# Designing a minibinder for a carboxyltransferase domain-containing protein

The target is a carboxyltransferase domain-containing protein.

Target sequence: MTIYGKPKVRFVGGDAIHVDFCDEISLDCNRRVHAVYYAILNDLREGRVLDIVEAVPAYSSLTIFYDPRKVRHDSLTSYVSKVFEYVITQPLNELVKPRVFKIPVAYGGEFGPDFNDVLKITKLTAEEFIRIHTSKEYTCYMLGFTPGFLYLGDVDDRIAVPRLETPRTKIPAGSVGIAGKQTGLYGVESPGGWRLVGRTPIKTFDYRRTPPIPIKPGDLIRFYAIDCDEYLKLKDKFVDEVQ

Starting binder: SKEEIVEKEFNDFIKMMKADFFKKYTPLKLLKAFFQYFFTNAEMEGIDPDEETLNDLLKRLREEIKKR

Here is the predicted structure of the unmutated complex.
């Protein structure tokens, strides 16, 4: 795994730059992505800088949309490089205390339509898969573009499987998936391509609450297995209320 | 090939973009959704598309958004 000493920057479409931090997915790389992301957001909030339209993090990169009538891409690249240099010279602040969220999951059957295929690919029994998946606290890398989607990882290599060949157009809210070395949770009914191994009865997103998504990047998720009866008892409870 | 994977990711997103879920997304929200979708998938696959490829994808994406 290589964290670049200087980010790789590419100019895209006349109004975006793509800033690549690393050649692999890692927690250290993603921490750098988010540190730069939050520094940019803070500069925007405080009115210090450049007319940036939006910034979009991924696992190991950041895409920044800007108004080319107000900002030249080379000025933006210089700005981003300075933010990066500032971030890496600061003590990485570990004072963000992660919350640990325990998330119930009903595995297999109607709750995990891909579970049997995942067991076939991994050559594990259901009991072995569930033990491995529930034995680790996963870091939330980031929130997804659909409300309440959680990008979690990394899973043990023994349960890693590729995404579906063709994404589904409707995945039930609460579905828990695997894609490569990552796991994740769908907050609402939405499209998606991850292999579905289970489903949580609890909600990670509710627009009527403050905050509507209590889980944040850097928080930890521990899954635990439940049966159908327990699933029904917990159905539609909000994640913050069952901890 | 890497080019085939990139093209598939684009086509899969365009197909998903037509779902009812995305009907109320603004053009900017669709751009954000695509770039997060695309780069998270590319990073999971170990693919690093060049600038020319990204420019082509963005141009084609904007045209697809206009057709909605």
């Amino acid at each position: 795994m290589t964290i670049y000493g200087k980010p790789k920057v590419r100019f895209v479409g006349g109004d975006a730059i793509h800033v690549d931090f690393c050649d692999e997915i890692s927690l250290d790389c993603n921490r750098r992505v988010h540190a730069v992301y939050y520094a940019i957001l803070n500069d925007l909030r405080e009115g210090r800088v450049l007319d940036i339209v939006e910034a979009v993090p991924a696992y190991s990169s950041l895409t920044i949309f800007y108004d080319p009538r107000k900002v030249r891409h080379d000025s933006l690249t210089s700005y981003v490089s300075k933010v990066f240099e500032y971030v890496i010279t600061q003590p990485l602040n570990e004072l963000v205390k992660p919350r640990v969220f325990k998330i119930p999951v009903a595995y297999g059957g109607e709750f995990g339509p891909d579970f049997n295929d995942v067991l076939k690919i991994t050559k594990l029994t259901a009991e072995e898969f569930i033990r491995i998946h529930t034995s680790k606290e996963y870091t939330c890398y980031m929130l997804g573009f659909t409300p309440g989607f959680l990008y979690l990882g990394d899973v043990d290599d023994r349960i890693a499987v590729p995404r579906l060949e063709t994404p589904r157009t409707k995945i039930p809210a609460g579905s828990v998936g695997i894609a490569g070395k990552q796991t994740g949770l769908y907050g609402v009914e939405s499209p998606g391509g991850w292999r579905l191994v289970g489903r949580t009865p609890i909600k990670t997103f509710d627009y009527r609450r403050t905050p509507p998504i209590p889980i944040k990047p850097g928080d930890l998720i521990r899954f635990y297995a439940i049966d159908c009866d327990e699933y029904l008892k917990l159905k539609d409870k909000f994640v913050d209320e069952v901890q | 090939s890497k080019e085939e994977i990139v093209e598939k990711e684009f086509n899969d997103f365009i197909k998903m973009m037509k779902a009812d879920f995305f009907k109320k997304y603004t053009p900017l929200k669709l751009l954000k959704a695509f770039f997060q979708y695309f780069f998270t998938n590319a990073e999971m696959e170990g693919i690093d598309p060049d600038e020319e490829t990204l420019n082509d994808l963005l141009k084609r994406l904007r045209e697809e958004i206009k057709k909605r």

All structures and binding outcomes here are predictions drawn from computed models of the interface, and none has been measured.

1. Binder F39, in helix 2, rests against target H18, while binder D50, in a loop, only grazes target R10. What does F39L/D50E do? Predicted binding is about the same, so the starting design remains the running best. The leucine still meets target H18, and the glutamate is as marginal as the aspartate was. The histidine contact appears not to require an aromatic ring.

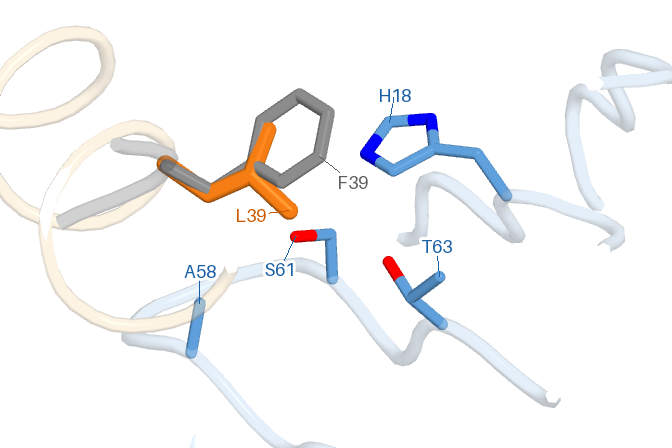
F39L beside target H18, A58, S61 and T63, with the old side chain in gray, the new one in orange and target residues in blue. These views use one predicted model apiece and draw its polar contacts as dashes; the text goes by what most predictions agree on, which may be fewer bonds.

2. Binder E9, in helix 1, forms a salt bridge with target R163, and the backbone of binder loop residue P49 hydrogen-bonds to target R10. How does E9Q/P49L fare? The prediction hardly moves, and the candidate is set aside. Binder L49 keeps the backbone bond, whereas Q9 has no lasting contact. The salt bridge may contribute little, as is common for charge pairs exposed to water.

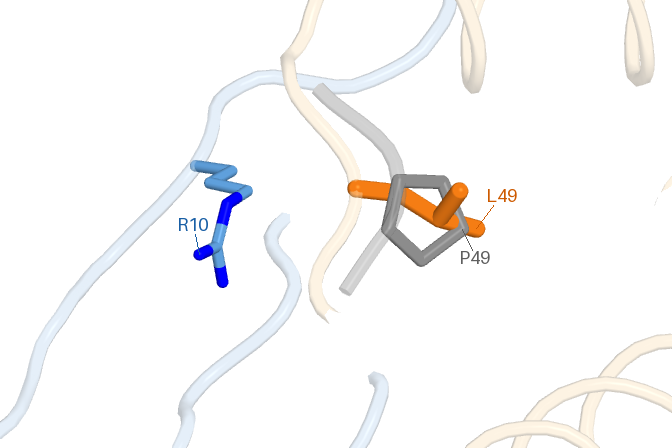
P49L beside target R10.

3. Binder K8, in helix 1, lies against target E165 and bonds to its backbone. Binder E43, in helix 2, touches target I25 and hydrogen-bonds with the target's Y59, S60 and S61, close to the like charge of D20. What follows from K8Y/E43D? The result is a predicted loss, and neither replacement is kept. Binder Y8 only brushes the target, while D43 retains bonds to target S60 but loses those to S61 and the Y59 backbone. Aspartate may be too short to span this site, although the lost lysine contacts could also be responsible.

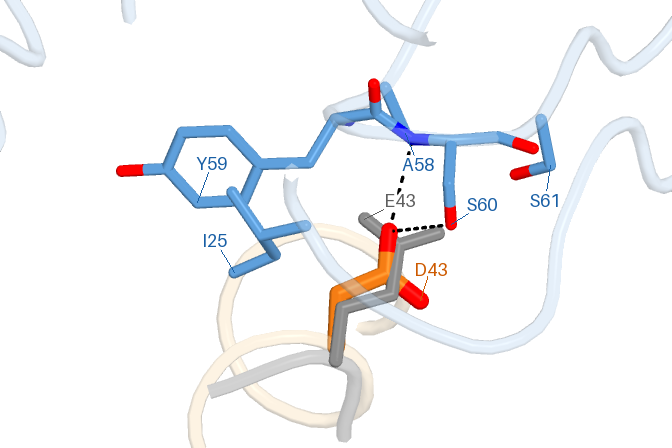
E43D among target I25, Y59, S60 and S61.

4. Binder K15, in helix 1, has no stable partner, and binder T40, in helix 2, sits against target A58, Y59 and Y151. Where does K15F/T40A leave the design? It brings a predicted gain and becomes the running best. Binder F15 reaches target P167 and T169, and A40 fits against target Y59, M142 and Y151, though binder Q36 loses bonds to the target backbone. Laying a ring against proline plausibly buries more nonpolar surface, but this candidate cannot separate the two replacements.

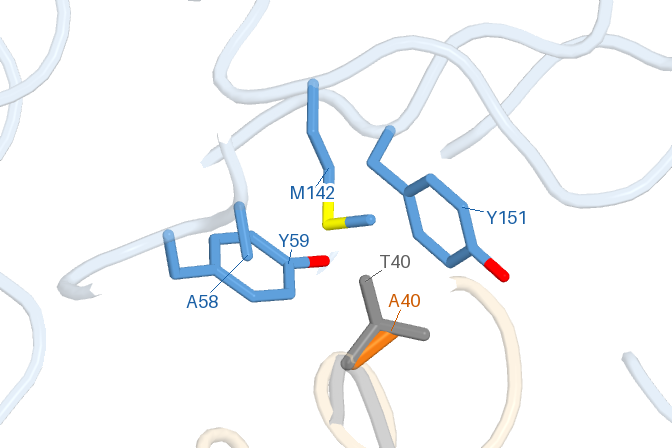
T40A among target A58, Y59, M142 and Y151.

5. Binder A40 now touches target Y59, M142 and Y151. Binder loop residue D48 forms salt bridges with target K8 and R10, near the like charge of target D20. What comes of A40T/D48Y? Predicted binding is essentially level, and the running best stands. Binder T40 regains target A58, and the bonds from binder Q36 to the target backbone return. Binder Y48 gives up the salt bridges to touch target D23 and hydrogen-bond with S60 and the E24 backbone. One set of interactions may simply offset the other.

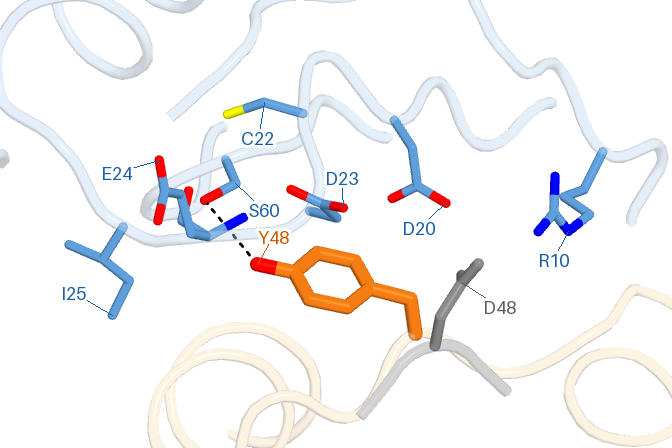
D48Y with target R10, D20, D23, E24 and S60.

6. Binder F35, in helix 2, leans on target T63 and F65, and binder A40 on target Y59, M142 and Y151. Does F35L/A40T shift the prediction? Not appreciably, and it is not carried forward. Binder L35 keeps only target F65, while T40 has the same neighbors as the alanine. Threonine has now returned twice without a net cost, which hints that binder F15 mattered more in candidate 4, although another replacement accompanies it each time.

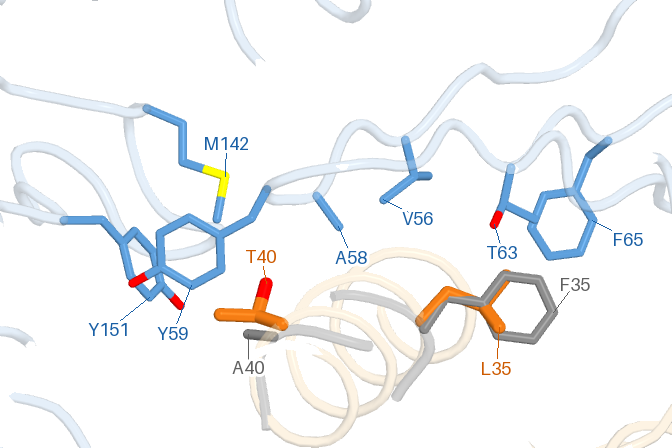
F35L/A40T with target Y59, T63, F65, M142 and Y151.

7. Binder loop residue A19 lies at the very edge of target T169 and P191, and binder Q36, in helix 2, contacts target V56, G144 and F145. What is the effect of A19N/Q36V? There is no clear predicted gain or loss, so the running best is unchanged. Binder N19 bonds to the backbone of target T169 and meets P191, while V36 keeps the glutamine's partners. Binder M16 loses touch with target G192. An added hydrogen bond need not pay, perhaps because its polar groups must first shed water.

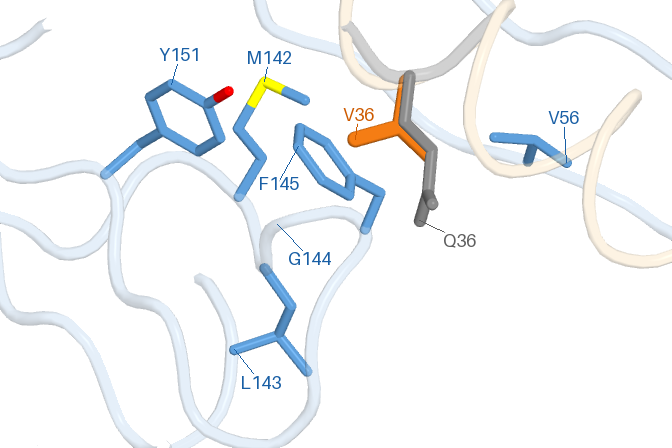
Q36V near target V56, G144 and F145.

8. Binder Q36 still faces target V56, G144 and F145, and binder R62, in helix 3, forms a salt bridge with target D15. How does Q36Y/R62L compare? It comes out about even in predicted binding and is dropped. The tyrosine touches the same residues as the glutamine, and the leucine finds no steady partner. Binder position 36 seems to accept quite different shapes with no clear preference.

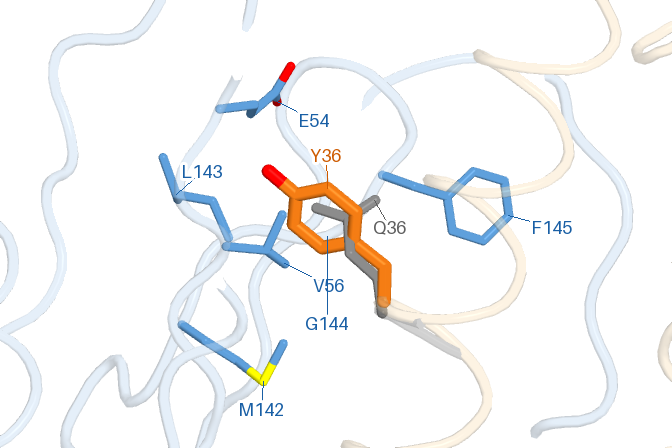
Q36Y near target E54, V56, G144 and F145.

9. Binder F35 covers target T63 and F65, and binder F39 adjoins target H18. What happens when F35N/F39Q turns both rings into amides? The prediction stays much as it was, and both phenylalanines are retained. The amides preserve those contacts, with binder N35 adding a hydrogen bond to target T63 and binder E43 one to target S60. These polar interactions may make up for the smaller nonpolar surface.

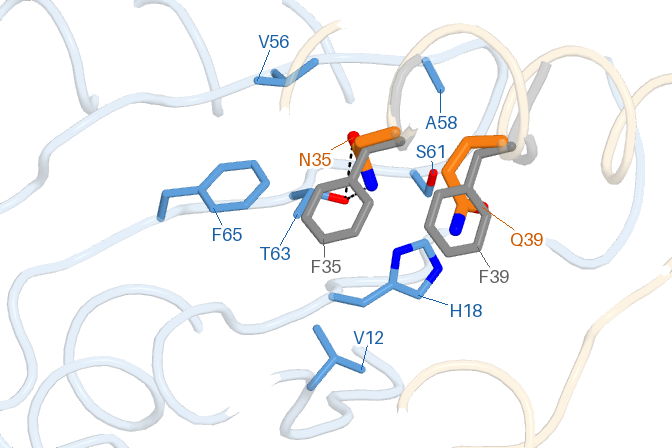
F35N/F39Q with target H18, V56, T63 and F65.

10. Binder E9 pairs with target R163, while binder loop residue F21 nestles among target T146, V188, S190 and P191. What does E9I/F21Y yield? Modelled binding is about equal to that of the running best, which stays. Binder Y21 occupies the same site, its hydroxyl gaining no hydrogen bond to the target, and I9 makes no persistent contact. As in candidate 2, the salt bridge looks dispensable.

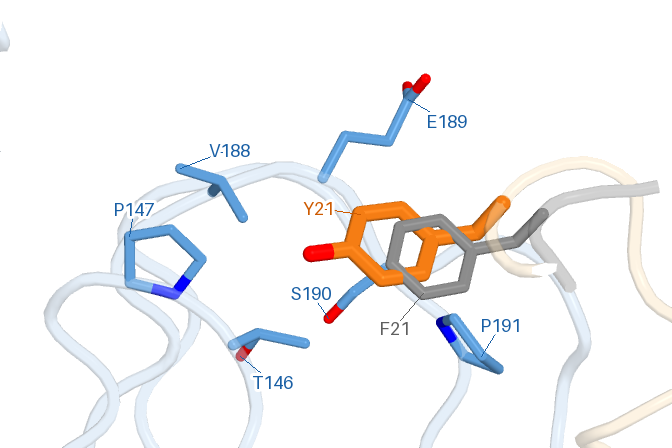
F21Y among target T146, V188, S190 and P191.

11. Binder R62 pairs its charge with target D15. What does R62L do alone? It is neutral in the prediction and is not adopted. The leucine has no regular contact with the target, and a few contacts shift elsewhere. With no second replacement to mask the effect, this suggests that the helix 3 salt bridge adds little overall.

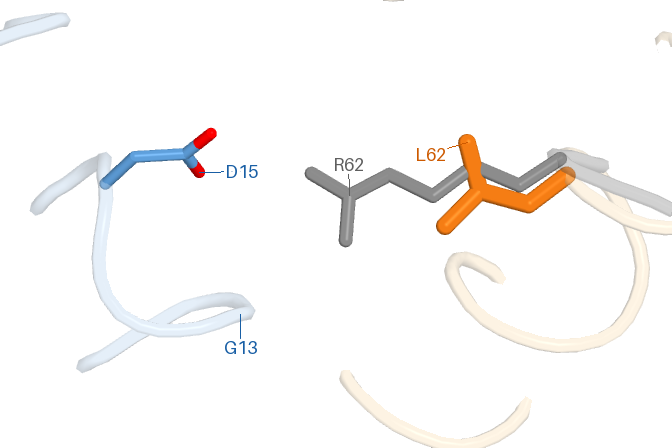
R62L near target G13 and D15.

12. Binder A40 fits against target Y59, M142 and Y151, and binder E43 bonds to the target's Y59 to S61 stretch despite the nearby acid D20. How does A40Q/E43Q turn out? A predicted loss rules it out. The contacts do not explain why: binder Q43 keeps the hydrogen bonds and removes the charge repulsion, and Q40 adds a bond to target Y151. Glutamine might be too bulky or polar where alanine and threonine fit, or the target's serines and backbone might prefer a charged acceptor.

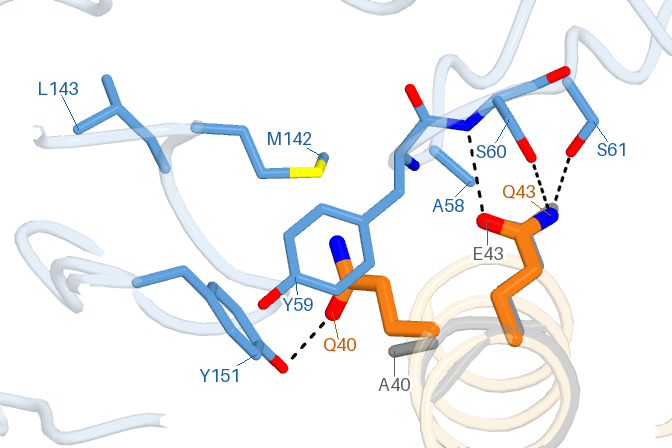
A40Q/E43Q with target Y59, S60, S61, M142 and Y151.

13. Binder loop residue F22 presses against target F145, T146 and P191, and binder L54, in helix 3, against target R10 and V12. What results from F22Y/L54Y? This candidate shows a predicted loss and is discarded. Binder Y22 holds only target P191, and Y54 only target V12. Contacts around target F145 also rearrange, with binder Y37 leaving and Y25, K29 and K32 arriving. A hydroxyl may disturb the nonpolar cluster, or the larger ring may fit poorly in helix 3.

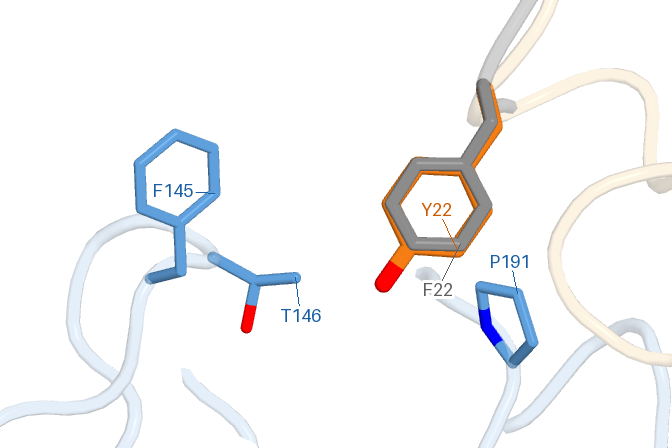
F22Y beside target F145, T146 and P191.

14. Binder A19 makes only glancing contact with target T169 and P191. What is the outcome of A19S? This single replacement gives a predicted gain and joins the running best. The serine settles against target T169 without a modelled hydrogen bond to it, so the contacts offer only a partial explanation. A small polar residue may suit this loop; the larger asparagine brought no gain, although it was paired with Q36V.

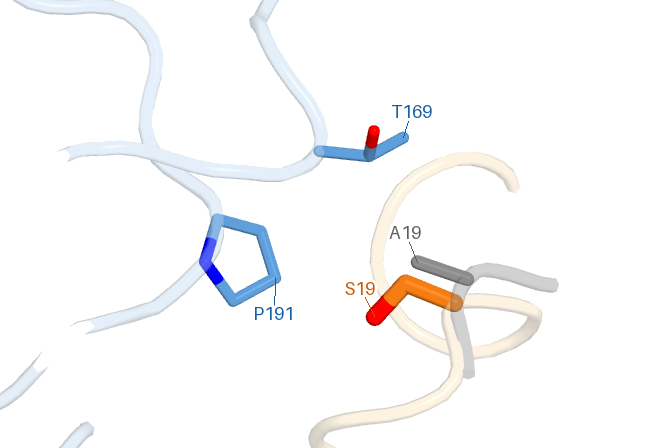
A19S beside target T169 and P191.

15. Binder F35 contacts target T63 and F65, while binder N55, in helix 3, touches target V12 and bonds to the G13 backbone. What does F35W/N55T bring? The answer is a predicted gain, and both replacements are carried forward. Binder W35 keeps the old partners, hydrogen-bonds to target T63 and reaches target V56, which binder K32 and Q36 relinquish. Binder T55 preserves the backbone bond. Tryptophan plausibly combines a broad surface with a hydrogen bond donor, where leucine and asparagine each offered only part of that, but N55T may share the credit.

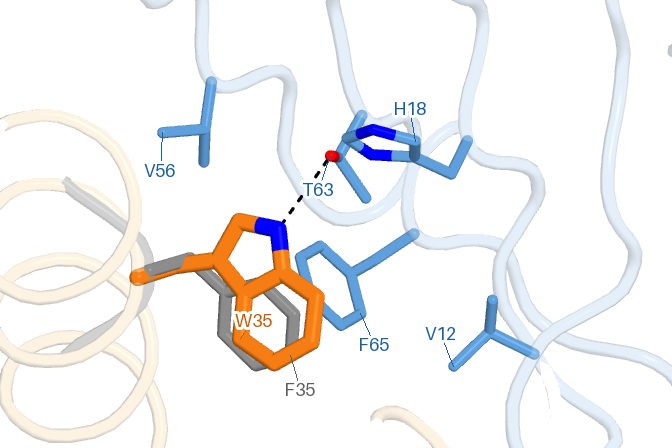
F35W among target V12, H18, V56, T63 and F65.

16. Binder M44, in helix 2, lies among target I25, Y59, K181 and Q182, and binder R62 pairs with target D15. How does M44Q/R62K perform? Predicted binding is little changed, so the running best holds. Binder Q44 loses target K181 but keeps the other neighbors, and K62 maintains the salt bridge. Similar length at the first position and the same charge at the second probably account for the tolerance.

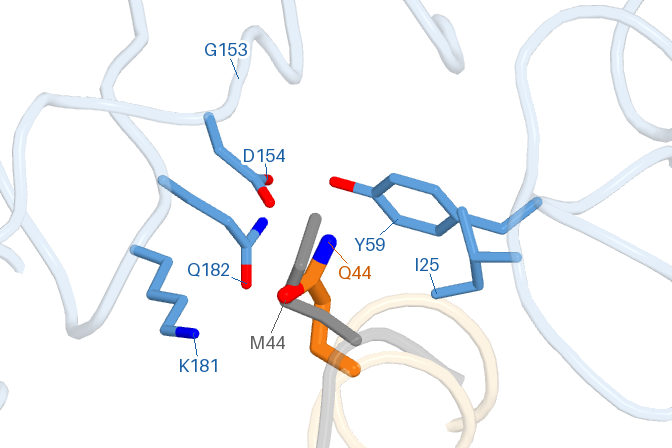
M44Q among target I25, Y59, K181 and Q182.

The best design overall is candidate 15, which carries K15F/A19S/F35W/T40A/N55T. It shows a large predicted gain over the starting binder, and its interface is modelled with confidence.

Final binder: SKEEIVEKEFNDFIFMMKSDFFKKYTPLKLLKAFWQYFFANAEMEGIDPDEETLTDLLKRLREEIKKR

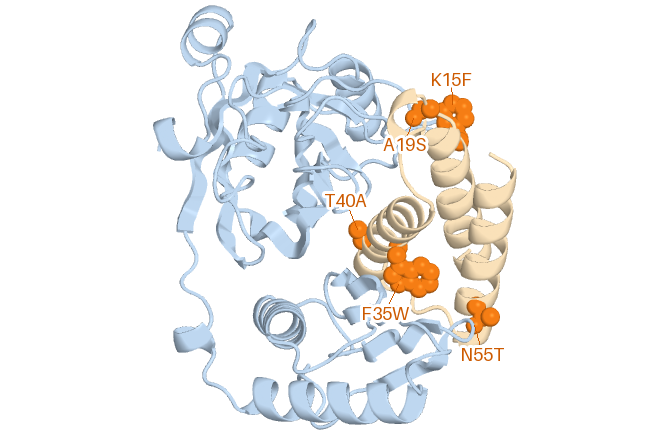
The whole final complex, with the target in pale blue, the binder in pale orange and the side chains that differ from the start as orange spheres.

The predictions favor a binder that covers the target's F145, P167 and P191 with nonpolar side chains, supplied here by binder F15, M16, F21 and F22, with a small serine at nearby position 19. Along helix 2, they favor tryptophan at 35 against target V56, T63 and F65, a small residue such as alanine or threonine at 40, and glutamate at 43 to bond with target Y59, S60 and S61. In helix 3, the favored design sets leucine at 54 and threonine at 55 against target V12 and G13. Apart from serine at 19, these preferences are inferred from paired replacements or from contacts alone.

Binder positions 36, 39 and 44 tolerate the alternatives tried, position 21 accepts tyrosine, and the salt bridges from 9 and 62 appear optional. The changes to avoid, each seen as half of a pair with a predicted loss, are shortening or neutralizing binder E43, placing glutamine at 40, and introducing tyrosine at 8, 22 or 54.